Client: The target is the HTH domain-containing protein from Bacteroidaceae: MKLMLPKDCPKIAQSTLEAIIQNPYITIGQLSEVLKLSERTIKNRIVLLKREGLITRIGSRTSGYWEVFNNV

The starting antibody Fv, with each chain numbered sequentially, is: VH: QVQLVQSGAEVKKPGASVKVSCKASGYTFTRYQIHWVRQAPGQGLEWMGRIVPYSGNTKYAPRLQDRVTMTRDTSTSTVYMELSSLRSEDTAVYYCARLLHASRNYWGQGTTVTVSS VL: DVVMTQSPLSLPVTLGQPASISCKSSQSLDNIMDVSNLNWFQQRPGQSPRRLIYEASNRDSGVPDRFSGSGSGTDFTLKISRVEAEDVGVYYCMQSFQYPFTFGQGTRLEIK

Predicted structure:
């Protein structure tokens, strides 16, 4: 499936945003495994996505999810 | 520059419906959520819900869920909030807002809705 | 629903003096990123609300540096280091941790 990402999504964070769109319940650890990046790098990518206003976190550490603001 | 411009004041009778518009300009309309917040006279703020303009997906405050509907028209960059079965306690100023942007938020000027018999 | 409790509800302050407003939530607002989804808003008389602080401590663009937010978990504070006449209004905390989003009752700041 080809995802339509916002043009202003930073290129370095596009794969992270794609993974979050596919599974809004994905954890930091799961992102690290899927993308083959350290958890520190994943958190830095998430900070970029939040600064761009593309995602936010809803709910607790264990039962929360990512909300994508301009997702289809 | 970003603007959210709302429709004018409304006077309604109990049991009627009201539909408030919020026209966005100065940014890519489908990029950001629009939230609705109301404020009864002399009272605090109450979050009513939000809409994702790209998809039309909504989330409503549970105590209003049966009476509120939010829609959008991407061709006019406009969001609508409709509240049905109006009661006197629905008398309030209704705001639309781009609420959750990390660096800036923007609010409409507010729309006064008065419900009186 | 997350209950947000502000104190004080009325805050008379002498011009040029500091002000402090407390906000307590009925549950932790800290998320998986170790960030508190707590926001502060200012509403001047006759105006729409304006966000001052997001994520407990981040000032919005254009907000003077005399405003600062702090706290985590359930306890949060907004401080104004030196109150100016333009700071008169009502201040609200709001949690954006979970739906429905909820506001505190508001703190009315007035110049003595």
């Amino acid at each position: 499936m080809k995802l339509m990402l916002p043009k202003d999504c930073p290129k370095i964070a596009q794969s992270t945003l794609e993974a979050i769109i596919q599974n809004p319940y994905i954890t930091i650890g799961q992102l690290s495994e899927v993308l083959k990046l350290s958890e520190r790098t994943i958190k830095n990518r998430i900070v970029l996505l939040k600064r761009e206003g593309l995602i936010t976190r809803i709910g607790s550490r264990t039962s929360g999810y990512w909300e994508v603001f301009n997702n289809v | 520059q970003v603007q959210l411009v709302q429709s004018g004041a409304e006077v309604k009778k109990p049991g009627a419906s009201v539909k408030v518009s919020c026209k966005a300009s100065g940014y890519t309309f489908t990029r950001y959520q629009i939230h609705w917040v109301r404020q009864a006279p002399g009272q605090g703020l109450e979050w009513m819900g939000r809409i994702v303009p790209y998809s039309g997906n909504t989330k409503y405050a549970p105590r209003l869920q049966d009476r509120v509907t939010m829609t959008r028209d991407t061709s006019t960059s406009t969001v609508y909030m409709e509240l049905s079965s109006l009661r006197s306690e629905d008398t309030a100023v209704y705001y639309c807002a781009r609420l959750l942007h990390a660096s800036r938020n923007y609010w409409g000027q507010g729309t006064t809705v008065t419900v009186s018999s | 629903d997350v209950v947000m409790t502000q104190s004080p509800l009325s805050l008379p302050v002498t011009l040029g003096q500091p002000a402090s407003i407390s906000c307590k939530s009925s549950q932790s607002l800290d998320n998986i990123m170790d960030v508190s989804n707590l926001n502060w808003f200012q509403q001047r008389p006759g105006q729409s609300p304006r966000r001052l602080i997001y994520e407990a401590s981040n000032r919005d663009s254009g907000v003077p540096d005399r405003f600062s937010g702090s706290g985590s978990g359930t306890d949060f504070t907004l401080k104004i280091s030196r109150v100016e006449a333009e700071d008169v209004g009502v201040y609200y905390c709001m949690q954006s941790f979970q739906y429905p989003f909820t506001f505190g009752q508001g703190t009315r700041l007035e110049i003595k």

Consultant: Every structure and every effect on binding here comes from a computational model, with nothing measured.

Client: What happens with heavy R31G, light V35T and light F97R together?

Consultant: Predicted binding is far weaker, and the model cannot place the antibody reliably. In the starting design, heavy R31 forms a salt bridge with target D8 and a hydrogen bond to the target E52 backbone, while light F97 lies against target G59 and S60. Light V35 only grazes target K50. Losing either large side chain could matter, but the three effects cannot be separated.

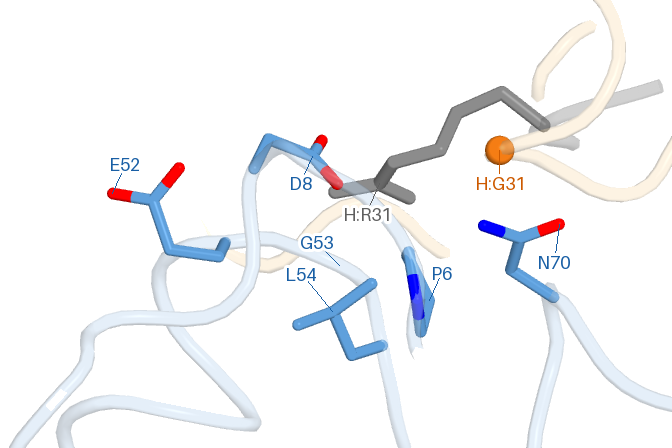
Heavy R31G is shown near target D8, E52 and L54, with the old side chain gray, the new one orange and target residues blue. Throughout, dashed lines are the polar contacts of just the one model drawn; only those that persist from model to model count as bonds in the text.

Client: What about heavy S103G alone?

Consultant: It is predicted to destabilize the complex. This CDR-H3 serine has no steady target contact, yet the glycine variant lacks a dependable binding mode. Added loop flexibility is possible, but the contacts do not explain the result. The starting design remains the incumbent.

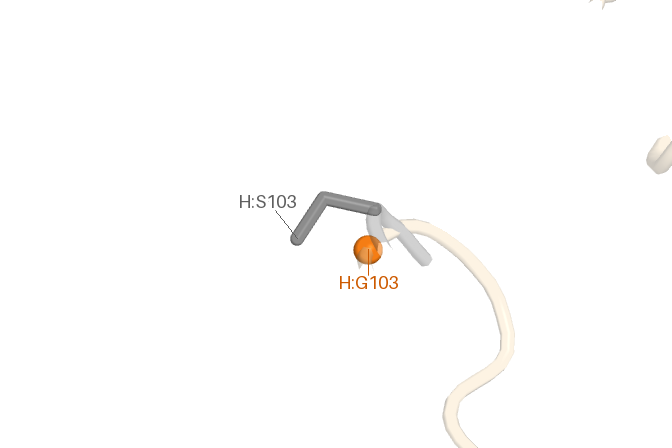
Heavy S103G is shown with the variant laid onto the earlier design's pose.

Client: How does heavy V52L fare?

Consultant: Predicted affinity increases, making this design the incumbent. The CDR-H2 valine just brushes target F69, and leucine makes no consistent contact, so the interface offers no clear reason for the gain.

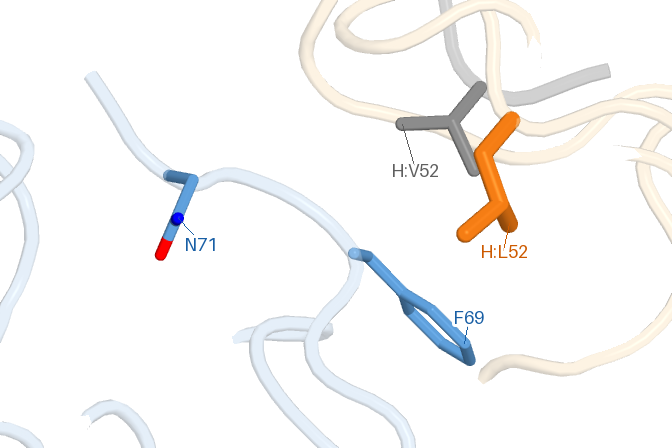
Heavy V52L is shown with target F69 and N71.

Client: And adding light N31D?

Consultant: Predicted binding is improved, and the mutation is carried forward. In CDR-L1, both residues rest against target R57 and make a backbone hydrogen bond with target R61. Since the contacts are alike, the benefit may come from placing a negative charge beside these arginines.

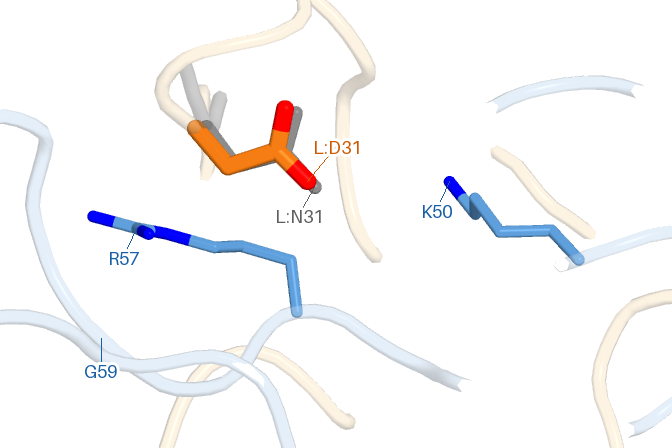
Light N31D is shown with target K50, R57 and G59.

Client: What does light F97L do?

Consultant: Predicted binding is essentially unchanged, so the incumbent keeps phenylalanine. This CDR-L3 position bonds backbone to backbone with target G59, which leucine preserves while giving up packing against target S60. Nearby, light D30 gains a salt bridge to target R61 as light D31 and I32 lose contact with it. These shifts may roughly cancel.

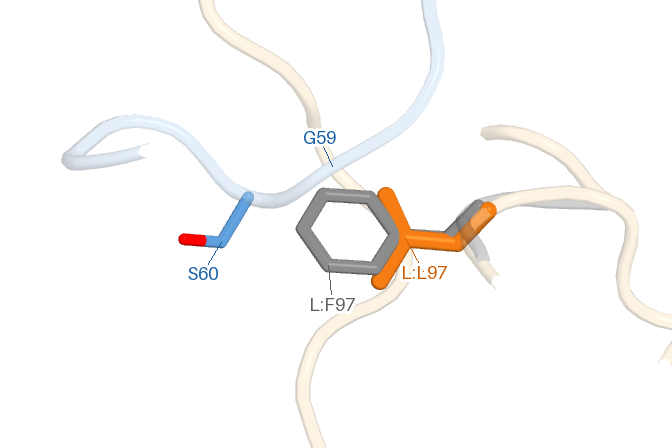
Light F97L is shown beside target G59 and S60.

Client: How about light M33V?

Consultant: Predicted affinity decreases, and methionine stays. It reaches from CDR-L1 to target K43, I46 and W66. The shorter, branched valine keeps the first two but trades target W66 for V47, suggesting that reaching the tryptophan matters. Salt bridges also rearrange: light E55 moves from target K50 to R51, and light D31 takes up target K50.

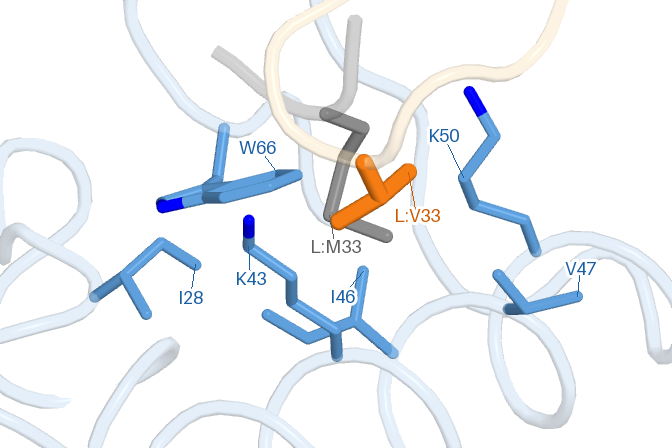
Light M33V is shown among target K43, I46, V47 and W66.

Client: What comes of pairing heavy R50N with light Y99E?

Consultant: The pair is predicted to destabilize the complex severely, leaving no trustworthy arrangement. In the incumbent, heavy R50 in CDR-H2 forms a salt bridge with target E67. Light Y99 in CDR-L3 hydrogen-bonds to that same glutamate and covers target I58. Removing a positive partner and adding a negative neighbour plausibly repels target E67, though neither mutation is tested alone.

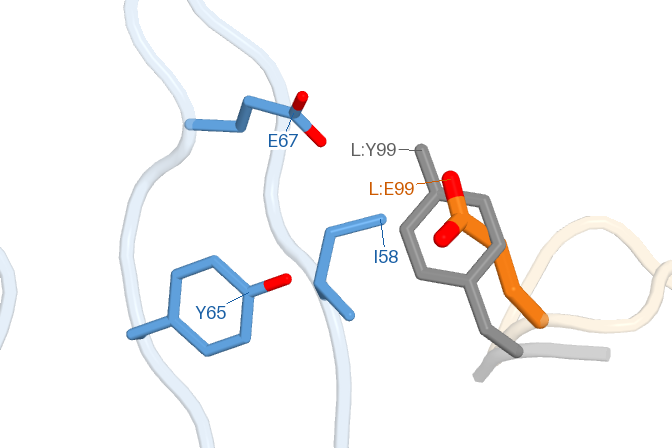
Light Y99E is shown with target I58, Y65 and E67.

Client: And heavy Q33Y with light I32V and light F101I?

Consultant: Predicted binding is much weaker, with no reliable placement, so the incumbent stands. There, heavy Q33 hydrogen-bonds to target E67 and meets target F69, light I32 nestles among target T27, I28, R57, R61 and W66, and light F101 contacts target I58. Enlarging one side chain while shrinking two may spoil the fit, but no single mutation can be blamed.

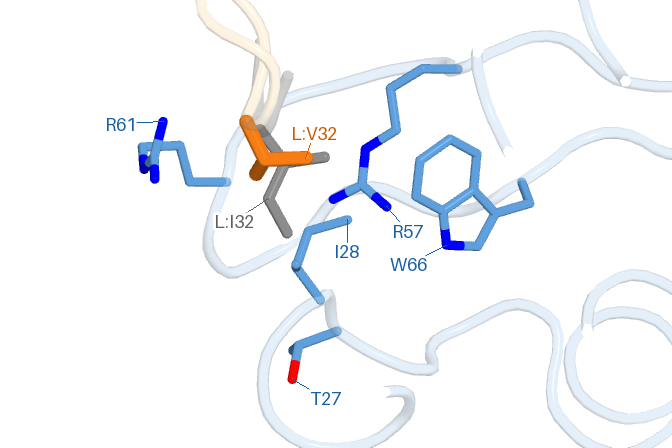
Light I32V is laid onto the earlier design's pose, near target T27, I28, R57, R61 and W66.

Client: What about heavy L52V, heavy S103G and light S96N together?

Consultant: Predicted binding is stronger, and all three enter the incumbent. Their own contacts are faint: heavy V52 skims target F69, heavy G103 now grazes target R51, and light N96 brushes target R57 and I58 just as serine does. Elsewhere in CDR-H3, heavy L100 gains packing against target G53, and heavy H101 gains packing and a hydrogen bond with target T56. Light I32 loses its backbone bond to target R61.

The heavy loop may be settling differently. Earlier comparisons favor heavy L52 and S103, so either light S96N outweighs their loss or the mutations depend on their context.

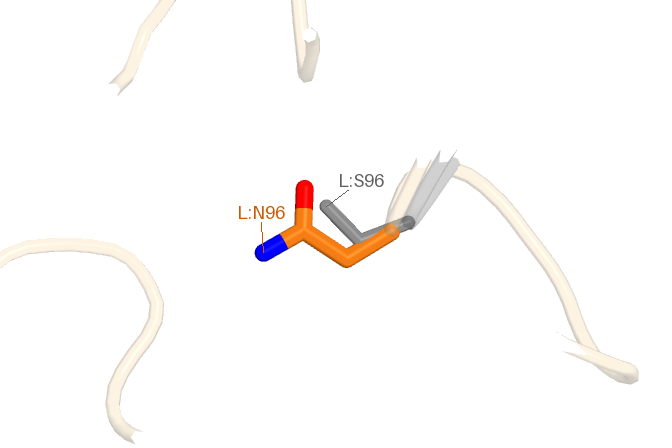
Light S96N is shown in close-up.

Client: What is the effect of heavy H101S?

Consultant: Predicted affinity stays about level, and the incumbent is retained. Serine keeps the hydrogen bond to target T56 without histidine's packing, which suggests the ring is dispensable.

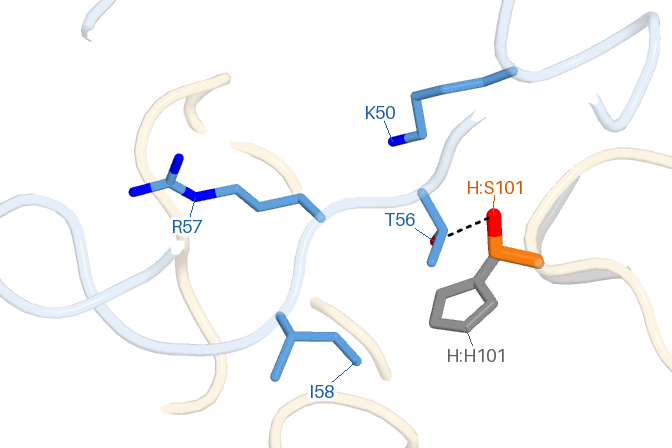
Heavy H101S is shown with target K50, T56, R57 and I58.

Client: How do heavy R31S and light V35A fare together?

Consultant: Predicted binding is reduced, and neither is kept. The CDR-H1 arginine pairs with target D8, bonds to the target E52 backbone and lies against target L54 and N70. Serine offers only a hydrogen bond to target N70. Light position 35 hardly reaches target K50 either way, so the arginine is the likelier cause, although this design does not isolate it.

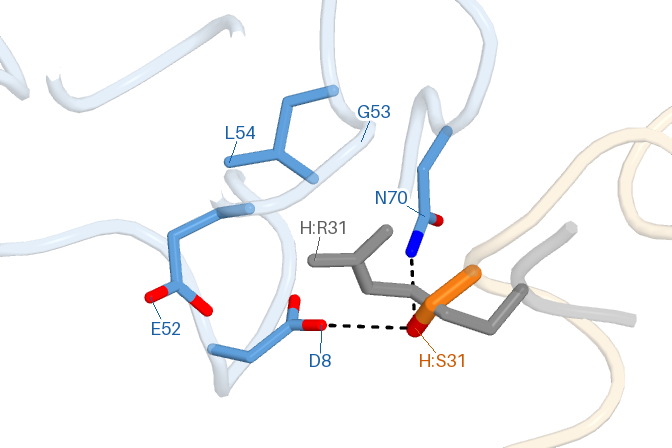
Heavy R31S is shown with target D8, E52, L54 and N70.

Client: And light I32S with light M33D?

Consultant: Predicted affinity decreases sharply, and the model finds no convincing complex. The incumbent's two hydrophobic side chains both meet target W66, with isoleucine also against target I28 and methionine against target I46. Small polar or charged replacements probably cover this patch poorly, and burying an aspartate is generally costly. Both mutations are dropped.

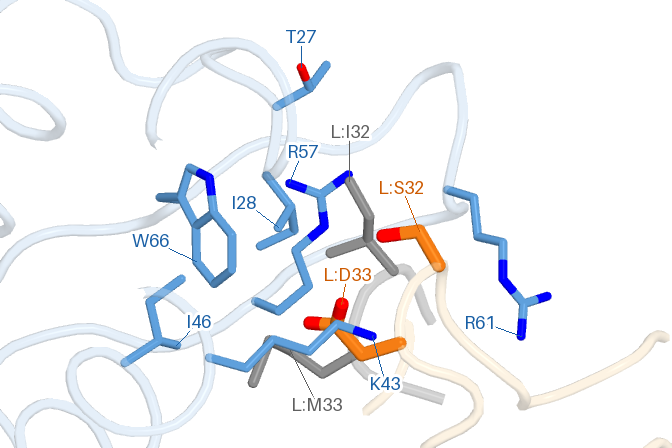
Light I32S and M33D are laid onto the earlier design's pose, near target I28, K43, I46 and W66.

Client: What about heavy Q33M combined with heavy H101S?

Consultant: This design is predicted to stabilize the complex and becomes the incumbent. Before the change, heavy Q33 in CDR-H1 rests against target F69, no longer bonding to target E67. Methionine instead lies along target E67, while heavy S101 keeps the bond to target T56. Heavy V52 and Y54 gain contact with target N70, as heavy R31 leaves it and heavy Y54 leaves target N71.

Because heavy H101S alone is neutral in the same background, methionine appears to make the difference, at least alongside serine. Its flexible, nonpolar chain may fit better than an amide with no target partner.

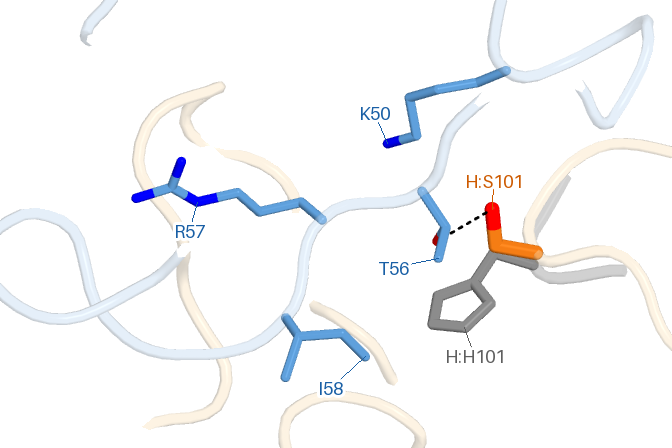
Heavy H101S is shown near target K50, T56, R57 and I58.

Client: What does heavy L100F do?

Consultant: Predicted binding is weaker, so leucine stays. Leucine sits against target G53, whereas phenylalanine finds no lasting contact. Heavy S101 also loses its bond to target T56, heavy A102 leaves target K50, and heavy V52 leaves target N70. The bulkier ring may be displacing CDR-H3.

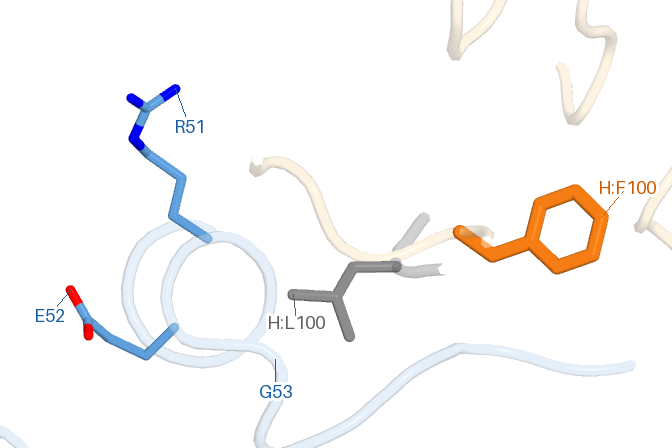
Heavy L100F is shown with target R51, E52 and G53.

Client: How does light I32Y compare?

Consultant: Predicted affinity decreases, and isoleucine is retained. Tyrosine keeps contact with target T27, I28, R57 and R61 and adds a hydrogen bond to the target I28 backbone, but misses target W66. The salt bridge from light D34 to target K43 also goes, along with some CDR-H3 packing. The new bond apparently cannot make up for the altered fit.

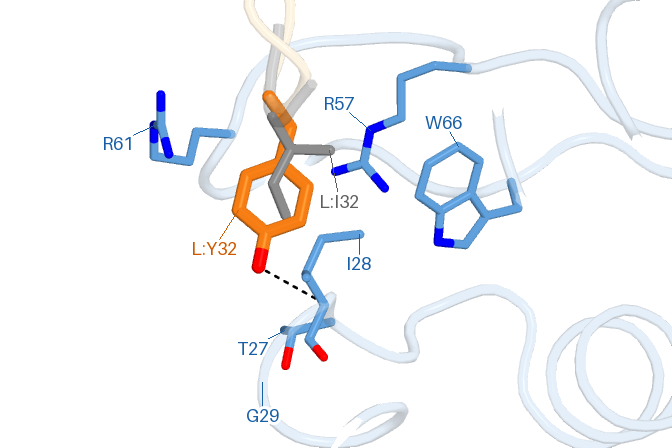
Light I32Y is shown among target T27, I28, R57, R61 and W66.

Client: And heavy R31I?

Consultant: Predicted binding is greatly reduced. Arginine supplies the salt bridge to target D8, hydrogen bonds to the backbones of target E52 and G53, and packing against target L54 and F69. Isoleucine cannot make those polar interactions and only skims the site. Some new packing appears nearby, including heavy Y32 against target G53, but evidently does not compensate.

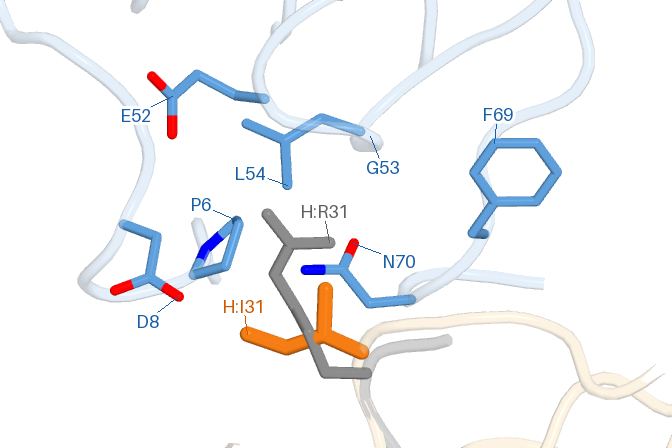
Heavy R31I is shown with target D8, E52, G53, L54 and F69.

Client: Which design is best overall?

Consultant: The incumbent, whose predicted binding is far stronger than the starting design's. It carries heavy Q33M, H101S and S103G with light N31D and S96N, and heavy position 52 is back to valine.

Its sequence is: VH: QVQLVQSGAEVKKPGASVKVSCKASGYTFTRYMIHWVRQAPGQGLEWMGRIVPYSGNTKYAPRLQDRVTMTRDTSTSTVYMELSSLRSEDTAVYYCARLLSAGRNYWGQGTTVTVSS VL: DVVMTQSPLSLPVTLGQPASISCKSSQSLDDIMDVSNLNWFQQRPGQSPRRLIYEASNRDSGVPDRFSGSGSGTDFTLKISRVEAEDVGVYYCMQNFQYPFTFGQGTRLEIK

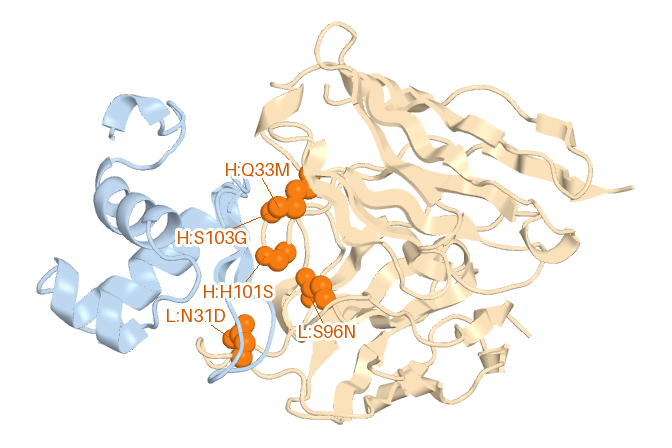
The final complex is shown with the target pale blue, the binder pale orange and side chains that differ from the start as orange spheres.

Client: So what does this target want from a binder?

Consultant: The predictions favor matched charges around a closely fitted hydrophobic patch. Arginine at heavy 31 has the clearest support, reaching target D8 and the nearby backbone. Acidic light D31, D34 and E55 suit the basic surface formed by target K43, K50, R57 and R61. Light I32 and M33 provide nonpolar side chains shaped to reach target W66.

Around target E67, the models favor positive heavy R50, hydrogen-bonding light Y99 and nonpolar heavy M33, though the first two are only changed together. In CDR-H3, they prefer leucine to phenylalanine at heavy 100, and accept histidine or serine at heavy 101 to bond with target T56. Light 97 takes phenylalanine or leucine, both keeping the backbone bond to target G59.

The predictions argue against removing heavy R31, placing an acid beside target E67, or making light 32 and 33 small and polar. They also discourage swapping light I32 or heavy L100 for the larger aromatics tried. Positions with little direct contact, such as heavy 52 and 103, are best judged in combination with the rest of the design.